The target was a YbjN domain-containing protein from Prevotella.

Target sequence: MTNVDLMKEFLSSQGFKYEQDEDNDIFFKYQMRNFIFMGSDNDETFLRLVMPGVFDVTEDNRAGVLEATNAVSVSMKVVKATIVNDNVWLSAELLIDSTPVFDDIIPRVLDILLAAQQEFYKQIN

Starting nanobody, numbered sequentially along its chain: QVQLQESGGGLVQPGGSLRLSCAASGSTISAMFMGWYRQPPGKQREWVATIISPEIISYADSVKGRFAISRDNAKNTVYLQMNDLKPEDTAVYYCNAFNKYGVSWGQGTQVTVSS

This is the structural model for those sequences.
């Protein structure tokens, strides 16, 4: 089974609805937040789960945003807080073995990303 | 890549209704986050509603029961039906779309609710 298949099985088993696009990215909501599972990476040795578009970046706020993303990266394991196309993304990128246990991994990664978003908002306010 | 065009804003009395439209064009966007945000005068932009599909919809607490988001896939258009409008709903309403390449925003449409 692919990581995309495992992800769909996990979401279905938890009762979460999702949409798969033509590139095999999986779009879903978890605890009222938007997530994408990046099936389009086409790399079964990695798992990448993202919260896209967490915060708009402008010329006026860029310095503060960079400080906030750095603070998140210093305080949080696993999470990259980055600016992508004038928006903040929170990404969890994991090396995984050939038989990953998604029932263990995914809830932990989702919770880490949610905590990272809360930390980012504390830093930017 | 995705272009968004809002319409349907205007002036309305308290208790009234408006329907906003957001026409999307460009790449095919069959599965992506589409949503509405608003920026009240002198305040930060705030989230209003998100739709991925007819079965995956969410609302901010302040608009639940009064606003309804929907999508017409044939027209690639997202709607926001706003009922029982209140003065605090006065804002510029923005449509957005999220995909793996980033966020697209519309130009905004003014909604004014005045007594």
């Amino acid at each position: 089974m692919t990581n995309v298949d495992l992800m769909k099985e996990f979401l279905s088993s938890q009762g979460f609805k999702y949409e798969q696009d033509e590139d095999n990215d999986i779009f879903f909501k978890y605890q009222m937040r938007n997530f994408i599972f990046m099936g389009s990476d086409n790399d079964e040795t990695f798992l990448r789960l993202v919260m896209p578009g967490v915060f708009d970046v402008t010329e006026d706020n860029r310095a503060g945003v960079l400080e906030a993303t750095n603070a998140v990266s210093v305080s949080m394991k696993v999470v990259k807080a980055t600016i992508v196309n004038d928006n903040v993304w929170l990404s969890a990128e994991l090396l995984i073995d050939s038989t990953p246990v998604f029932d263990d991994i995914i809830p932990r990664v989702l919770d880490i990303l949610l905590a990272a978003q809360q930390e980012f908002y504390k830093q930017i306010n | 890549q995705v272009q968004l065009q809002e319409s349907g804003g205007g002036l309305v009395q308290p208790g009234g209704s408006l329907r906003l439209s957001c026409a999307a064009s460009g790449s095919t966007i069959s599965a992506m986050f589409m949503g509405w945000y608003r920026q009240p005068p002198g305040k930060q932009r705030e989230w209003v509603a998100t739709i991925i599909s007819p079965e995956i919809i969410s609302y901010a607490d302040s608009v639940k029961g009064r606003f309804a988001i929907s999508r017409d896939n044939a027209k690639n258009t997202v709607y926001l039906q706003m009922n029982d409008l209140k003065p605090e709903d006065t804002a510029v309403y923005y449509c957005n779309a999220f995909n793996k390449y980033g966020v697209s925003w519309g130009q905004g449409t003014q909604v004014t609710v005045s007594s």

All structures and outcomes here come from computed predictions of the interface, not from measurements.

The first mutant carried I52L in the binder's CDR2, where Ile52 rested against target Glu19, Phe27 and Phe28. After this replacement, the binder was predicted to lose affinity relative to the starting design, which remained the working design. The mutant could not be placed reliably on the target. Since leucine matches isoleucine in size and hydrophobicity, the position of the side-chain branch probably mattered.

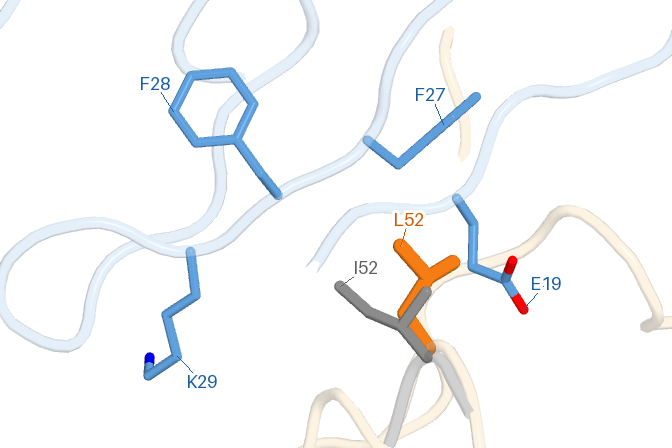
I52L is shown with the old side chain in gray, the new one in orange, and target Glu19, Phe27, Phe28 and Lys29 in blue. The close-ups each come from a single predicted structure, whose polar contacts are dashed; the text counts only contacts that most of the models share.

The next mutant paired F33Y in CDR1 with G102F in CDR3. Binder Phe33 lay on target strand residues Phe27, Asn34, Phe35 and Ile36, while Gly102 grazed target Trp89. Next to the working design, this variant was predicted to bind far worse. No dependable complex emerged. A hydroxyl on a largely nonpolar patch or a ring in place of glycine could each have been responsible.

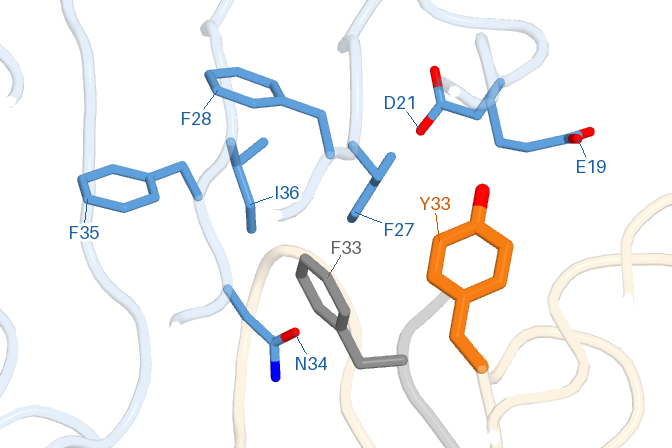
F33Y is shown among target Phe27, Asn34, Phe35 and Ile36.

K100A and Y101T changed neighbors in CDR3. Binder Lys100 formed salt bridges with target Asp21, Asp23 and Asp25, and Tyr101 made a backbone hydrogen bond to target Asn85. The computed verdict was a probable large impairment. The binding geometry was uncertain, but alanine cannot pair with an acidic cluster, a plausible cost that could not be separated from the effect of Y101T.

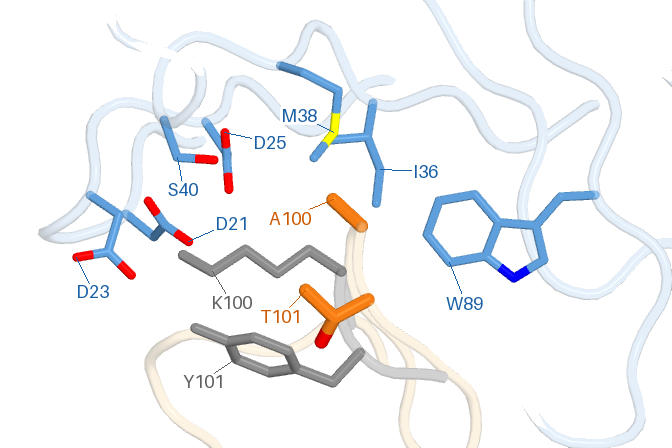
K100A and Y101T are laid onto the earlier pose near target Asp21, Asp23, Asp25 and Trp89.

F33L came with S58N in CDR2. Binder Phe33 covered the patch around target Phe27, while Ser58 hydrogen-bonded to target Lys29 and touched Met32. Predicted binding trailed far behind that of the working design, and the model settled on no trustworthy arrangement. Losing the flat aromatic face may have loosened the packing, though asparagine might also have upset the hydrogen bond.

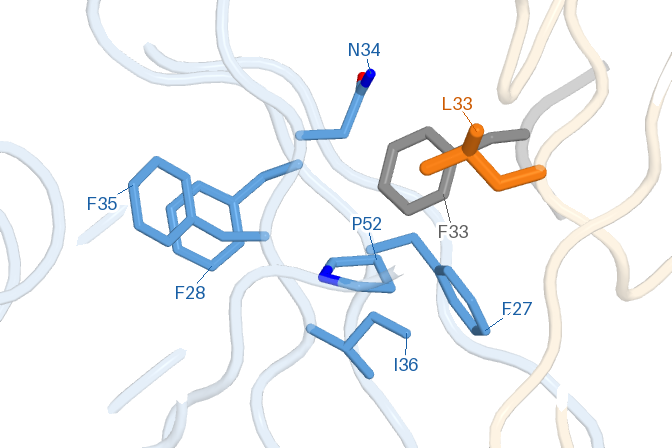
F33L is shown facing target Phe27, Asn34, Phe35 and Ile36.

I52V and Y101T altered the binder's isoleucine beside target Phe27 and its tyrosine bonded through the backbone to target Asn85. The pair was expected to leave the binder far less able to bind. Without a reliable structure, neither replacement could be singled out, although Y101T had now appeared in two poorly performing mutants.

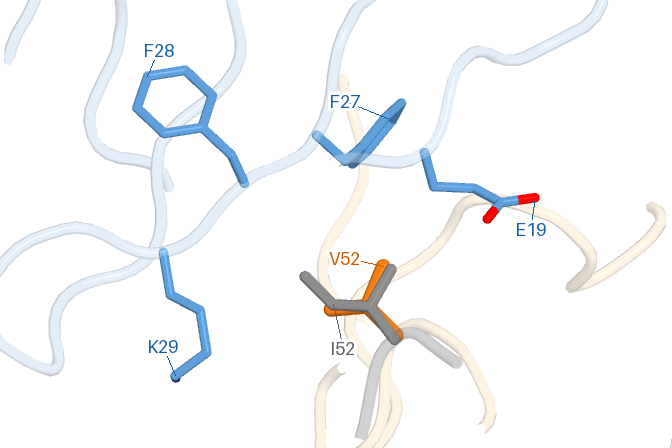
I52V is shown beside target Glu19, Phe27, Phe28 and Lys29.

A31S added a hydroxyl to binder Ala31, a CDR1 residue lying against target Asp21. With this replacement, the modelled interaction was severely undermined. Its new contacts could not be established. The hydroxyl may have been shielded from water without finding a partner, but the contacts did not explain so large an effect.

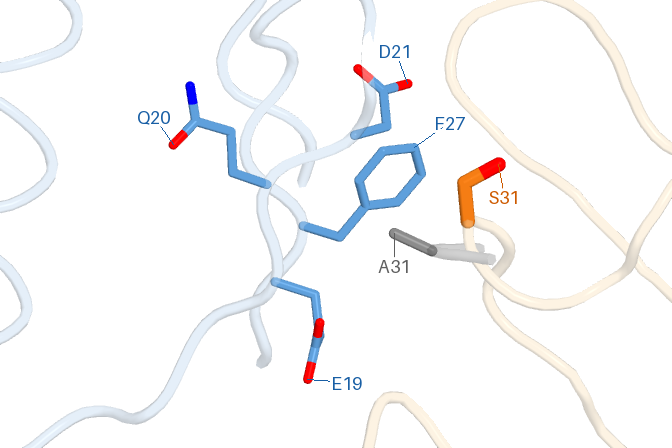
A31S is superimposed on the earlier pose near target Glu19, Asp21 and Phe27.

I56L changed binder Ile56 in CDR2, which leaned on target Lys17, Tyr18 and Lys29. Afterward, the binder showed a large predicted loss in affinity and had no well-defined placement. As at position 52, moving the branch away from the beta carbon may have spoiled the fit or the local backbone shape.

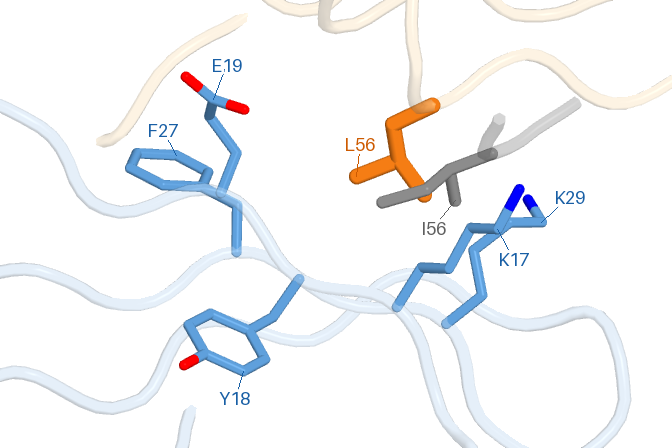
I56L is shown against target Lys17, Tyr18 and Lys29.

S53E and Y59F replaced two CDR2 residues, Ser53 and Tyr59, that only brushed target Glu19 and Met32, respectively. Compared with the working design, the mutant was computed to bind much worse. It yielded no credible complex. Repulsion between the new glutamate and target Glu19 was a reasonable suspect, although the lost tyrosine hydroxyl could have contributed.

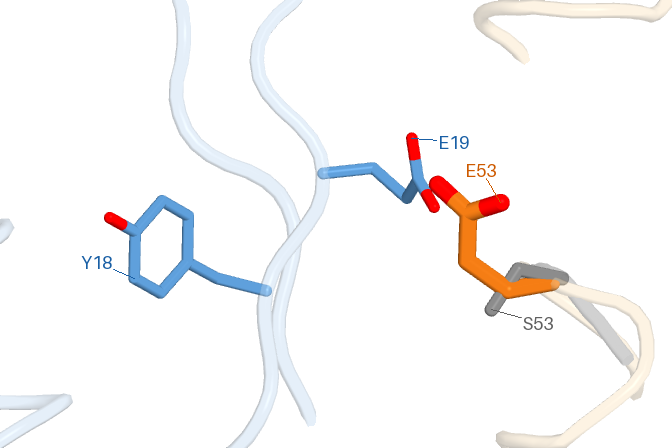
S53E is laid onto the earlier pose beside target Tyr18 and Glu19.

I56V was combined with F98T in CDR3. Binder Ile56 contacted target Lys17, Tyr18 and Lys29, and Phe98 sat on Pro52 in a target loop. The prediction was a probable large improvement, and this mutant became the working design. Val56 kept target Lys17 and Tyr18, Thr98 kept target Pro52, and binder Trp47 took up packing with target Lys29, while binder Lys100 lost its packing with target Asp23. Smaller, beta-branched side chains may have let the surfaces settle together, but their separate contributions were unknown.

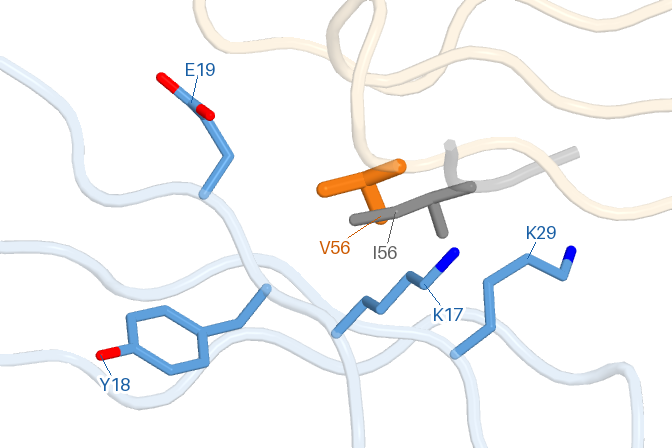
I56V is shown with target Lys17, Tyr18, Glu19 and Lys29.

I52R and E55K put two positive charges into CDR2, where Ile52 met target Glu19, Phe27 and Phe28, and Glu55, formerly salt-bridged to target Lys17, now scarcely reached it. Modelled binding fell far short of the working design's, with no clear binding mode. Arginine may have suited the aromatic surface poorly, and Lys55 may have repelled target Lys17.

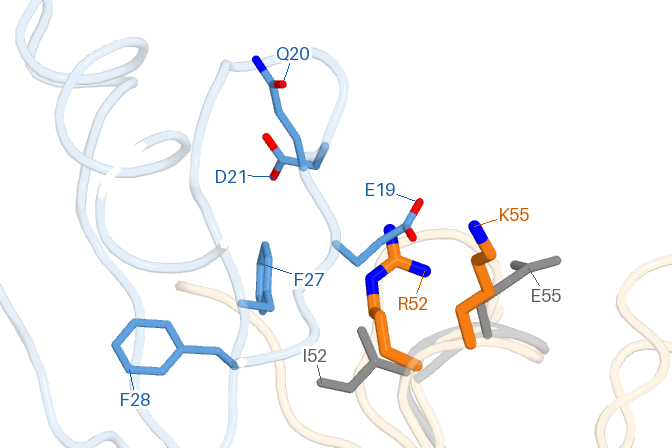
The I52R and E55K mutant is overlaid on the earlier pose near target Glu19, Phe27 and Phe28.

S58D replaced binder Ser58, by now only in glancing contact with target Lys29. It was predicted to leave the binder better able to bind and was carried forward. Asp58 packed against target Lys29, which gained contact with binder Phe33 and lost it with Trp47. A negative charge near the lysine probably helped, although no salt bridge was seen.

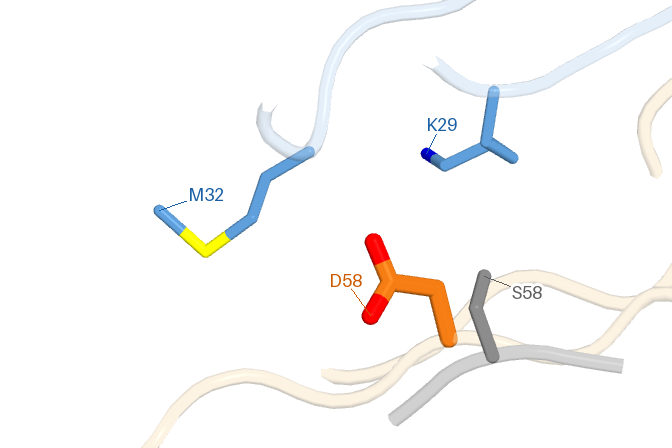
S58D is shown next to target Lys29 and Met32.

I52Y and V103N changed binder Ile52, on target Glu19, Phe27 and Phe28, and CDR3's Val103, on target Asn87. Owing to the pair, the predicted interaction was greatly weakened. The complex could not be modelled with confidence. Tyrosine may have been too bulky for position 52, and asparagine may have given up useful nonpolar packing.

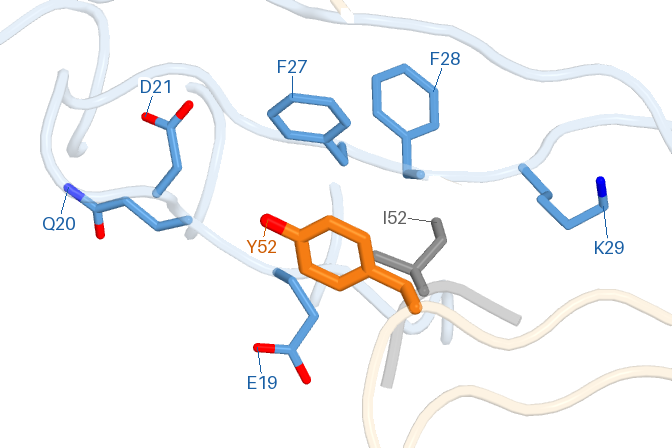
I52Y is shown among target Glu19, Phe27, Phe28 and Lys29.

E55F and Y59M replaced binder Glu55 and Tyr59, which lightly touched target Lys17 and Met32, respectively. The computed result was a probable wash, so the working design stayed. Phe55 only skimmed target Lys17 and Glu19, and Met59 made no consistent contact. Both positions seemed too peripheral for these hydrophobic side chains to add anything.

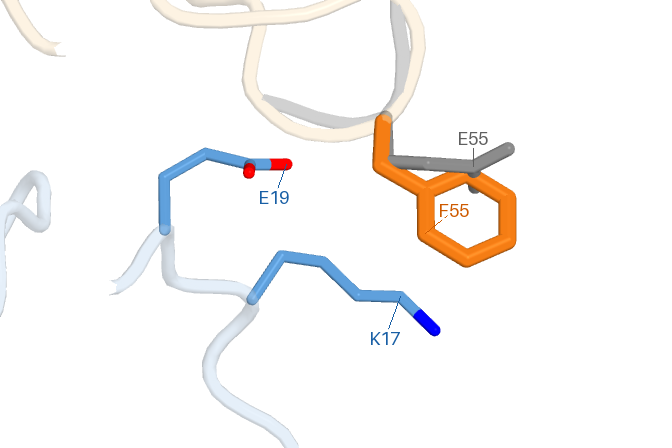
E55F is shown near target Lys17 and Glu19.

I52S and Y59F changed binder Ile52, still against target Glu19, Phe27 and Phe28, and Tyr59, at the fringe of target Met32. Expected binding lagged far behind that of the working design. Ser52 left those partners and hydrogen-bonded to target Lys29, which lost its hydrogen bond with binder Thr50 and its packing with Phe33. Binder Trp47 also left target Met32. New contacts, including a salt bridge from binder Arg71 to target Glu19, apparently could not offset the lost packing, though Y59F's share was unresolved.

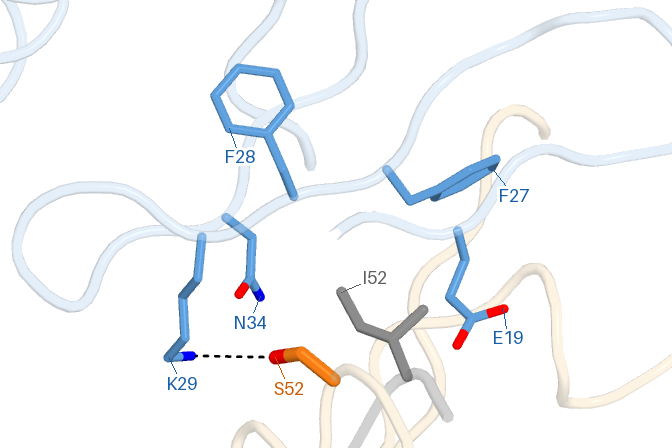
I52S is shown with target Glu19, Phe27, Phe28 and Lys29.

I52V was then paired with N99S in CDR3. Binder Ile52 held the same three partners, while Asn99 lay just within reach of target Ile36, Pro52 and Trp89. The mutant was expected to be better able to bind, and both replacements entered the working design. Val52 retained target Glu19 and Phe27, and Ser99 remained marginal. Binder Ser53 now packed against target Glu19, and Glu55 regained its salt bridge to target Lys17. Valine may have let CDR2 sit closer while preserving beta branching, although N99S could share the credit. The earlier I52V mutant had differed in both its partner replacement and its background.

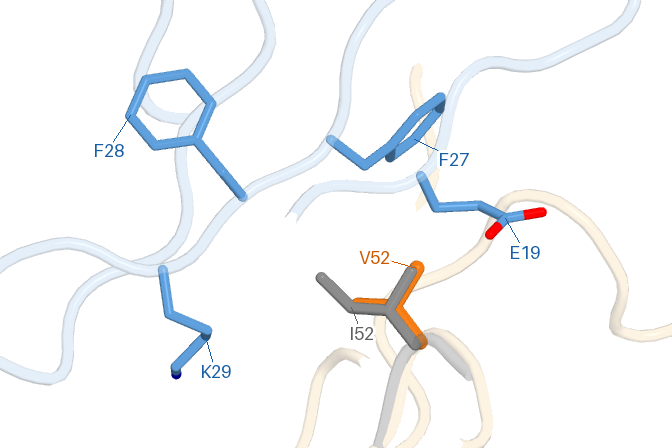
I52V is shown facing target Glu19, Phe27, Phe28 and Lys29.

A31P replaced binder Ala31, which now touched target Asp21 and Phe27. After the change, predicted affinity was on a par with the working design's, and alanine was kept. Pro31 added contact with target Glu19, while binder Val52 lost target Phe27, so gain and loss may have cancelled.

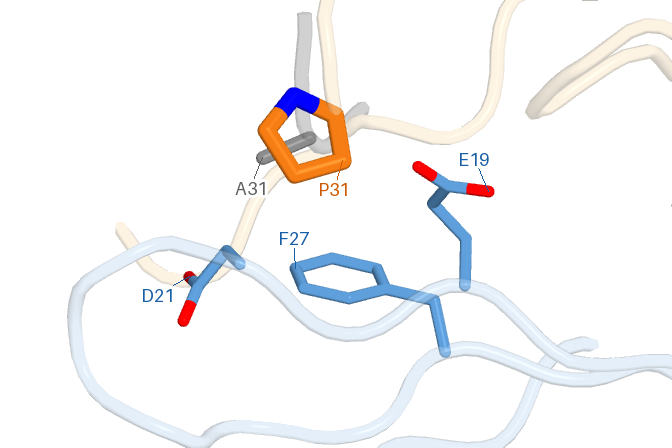
A31P is shown beside target Glu19, Asp21 and Phe27.

F33N and V103N put asparagines in place of binder Phe33, which spanned target Phe27, Lys29, Asn34, Phe35, Ile36 and Pro52, and Val103, which touched target Asn87. Due to these replacements, the computed interaction was badly undermined, and no convincing pose was found. Removing the ring probably cost broad nonpolar packing, though V103N may have added to the loss.

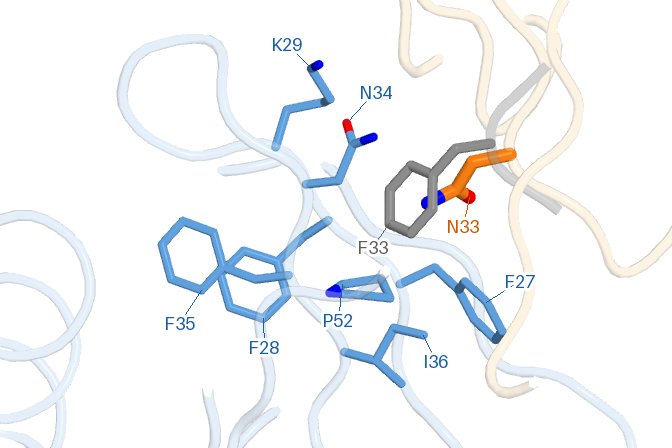
F33N is laid onto the earlier pose among target Phe27, Lys29, Phe35, Ile36 and Pro52.

The best design overall carried I52V, I56V, S58D, F98T and N99S. Its interface was modelled with confidence, and it was predicted to bind far better than the starting nanobody.

Final sequence: QVQLQESGGGLVQPGGSLRLSCAASGSTISAMFMGWYRQPPGKQREWVATIVSPEVIDYADSVKGRFAISRDNAKNTVYLQMNDLKPEDTAVYYCNATSKYGVSWGQGTQVTVSS

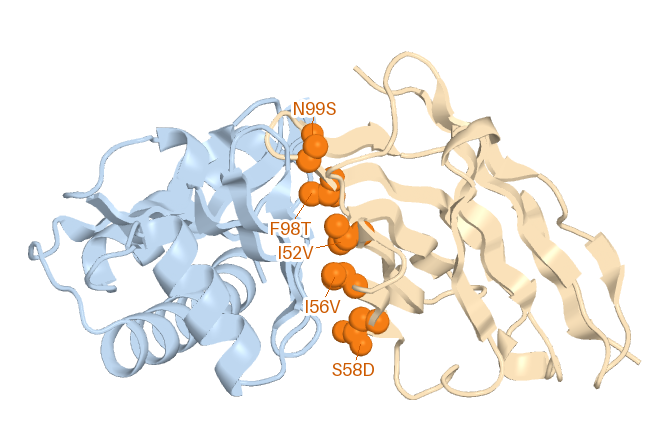
The final complex is shown with the target in pale blue, the binder in pale orange, and side chains that differ from the start as orange spheres.

Against this target, the predictions favored phenylalanine at binder position 33, over the strands around target Phe27, and lysine at 100, facing target Asp21, Asp23 and Asp25, although neither was replaced alone. They favored compact, beta-branched hydrophobic residues at binder positions 52 and 56, aspartate at 58 beside target Lys29, and a small nonpolar residue at 31. Binder Thr98 and Ser99 were each favored as part of a pair. In the best model, binder Thr50 also bonded to target Lys29, Tyr101 and Val103 met target Asn85 and Asn87, and the framework contributed Arg45 and Trp105 against target Asp56 and Trp47 against target Met32.

The clearest binder replacements to avoid were leucine at 52 or 56 and serine at 31. On the evidence of paired replacements, the predictions also disfavored bulky or polar residues at 52, threonine at 101, phenylalanine at 102, asparagine at 103, and like charges placed beside target Glu19 or Lys17.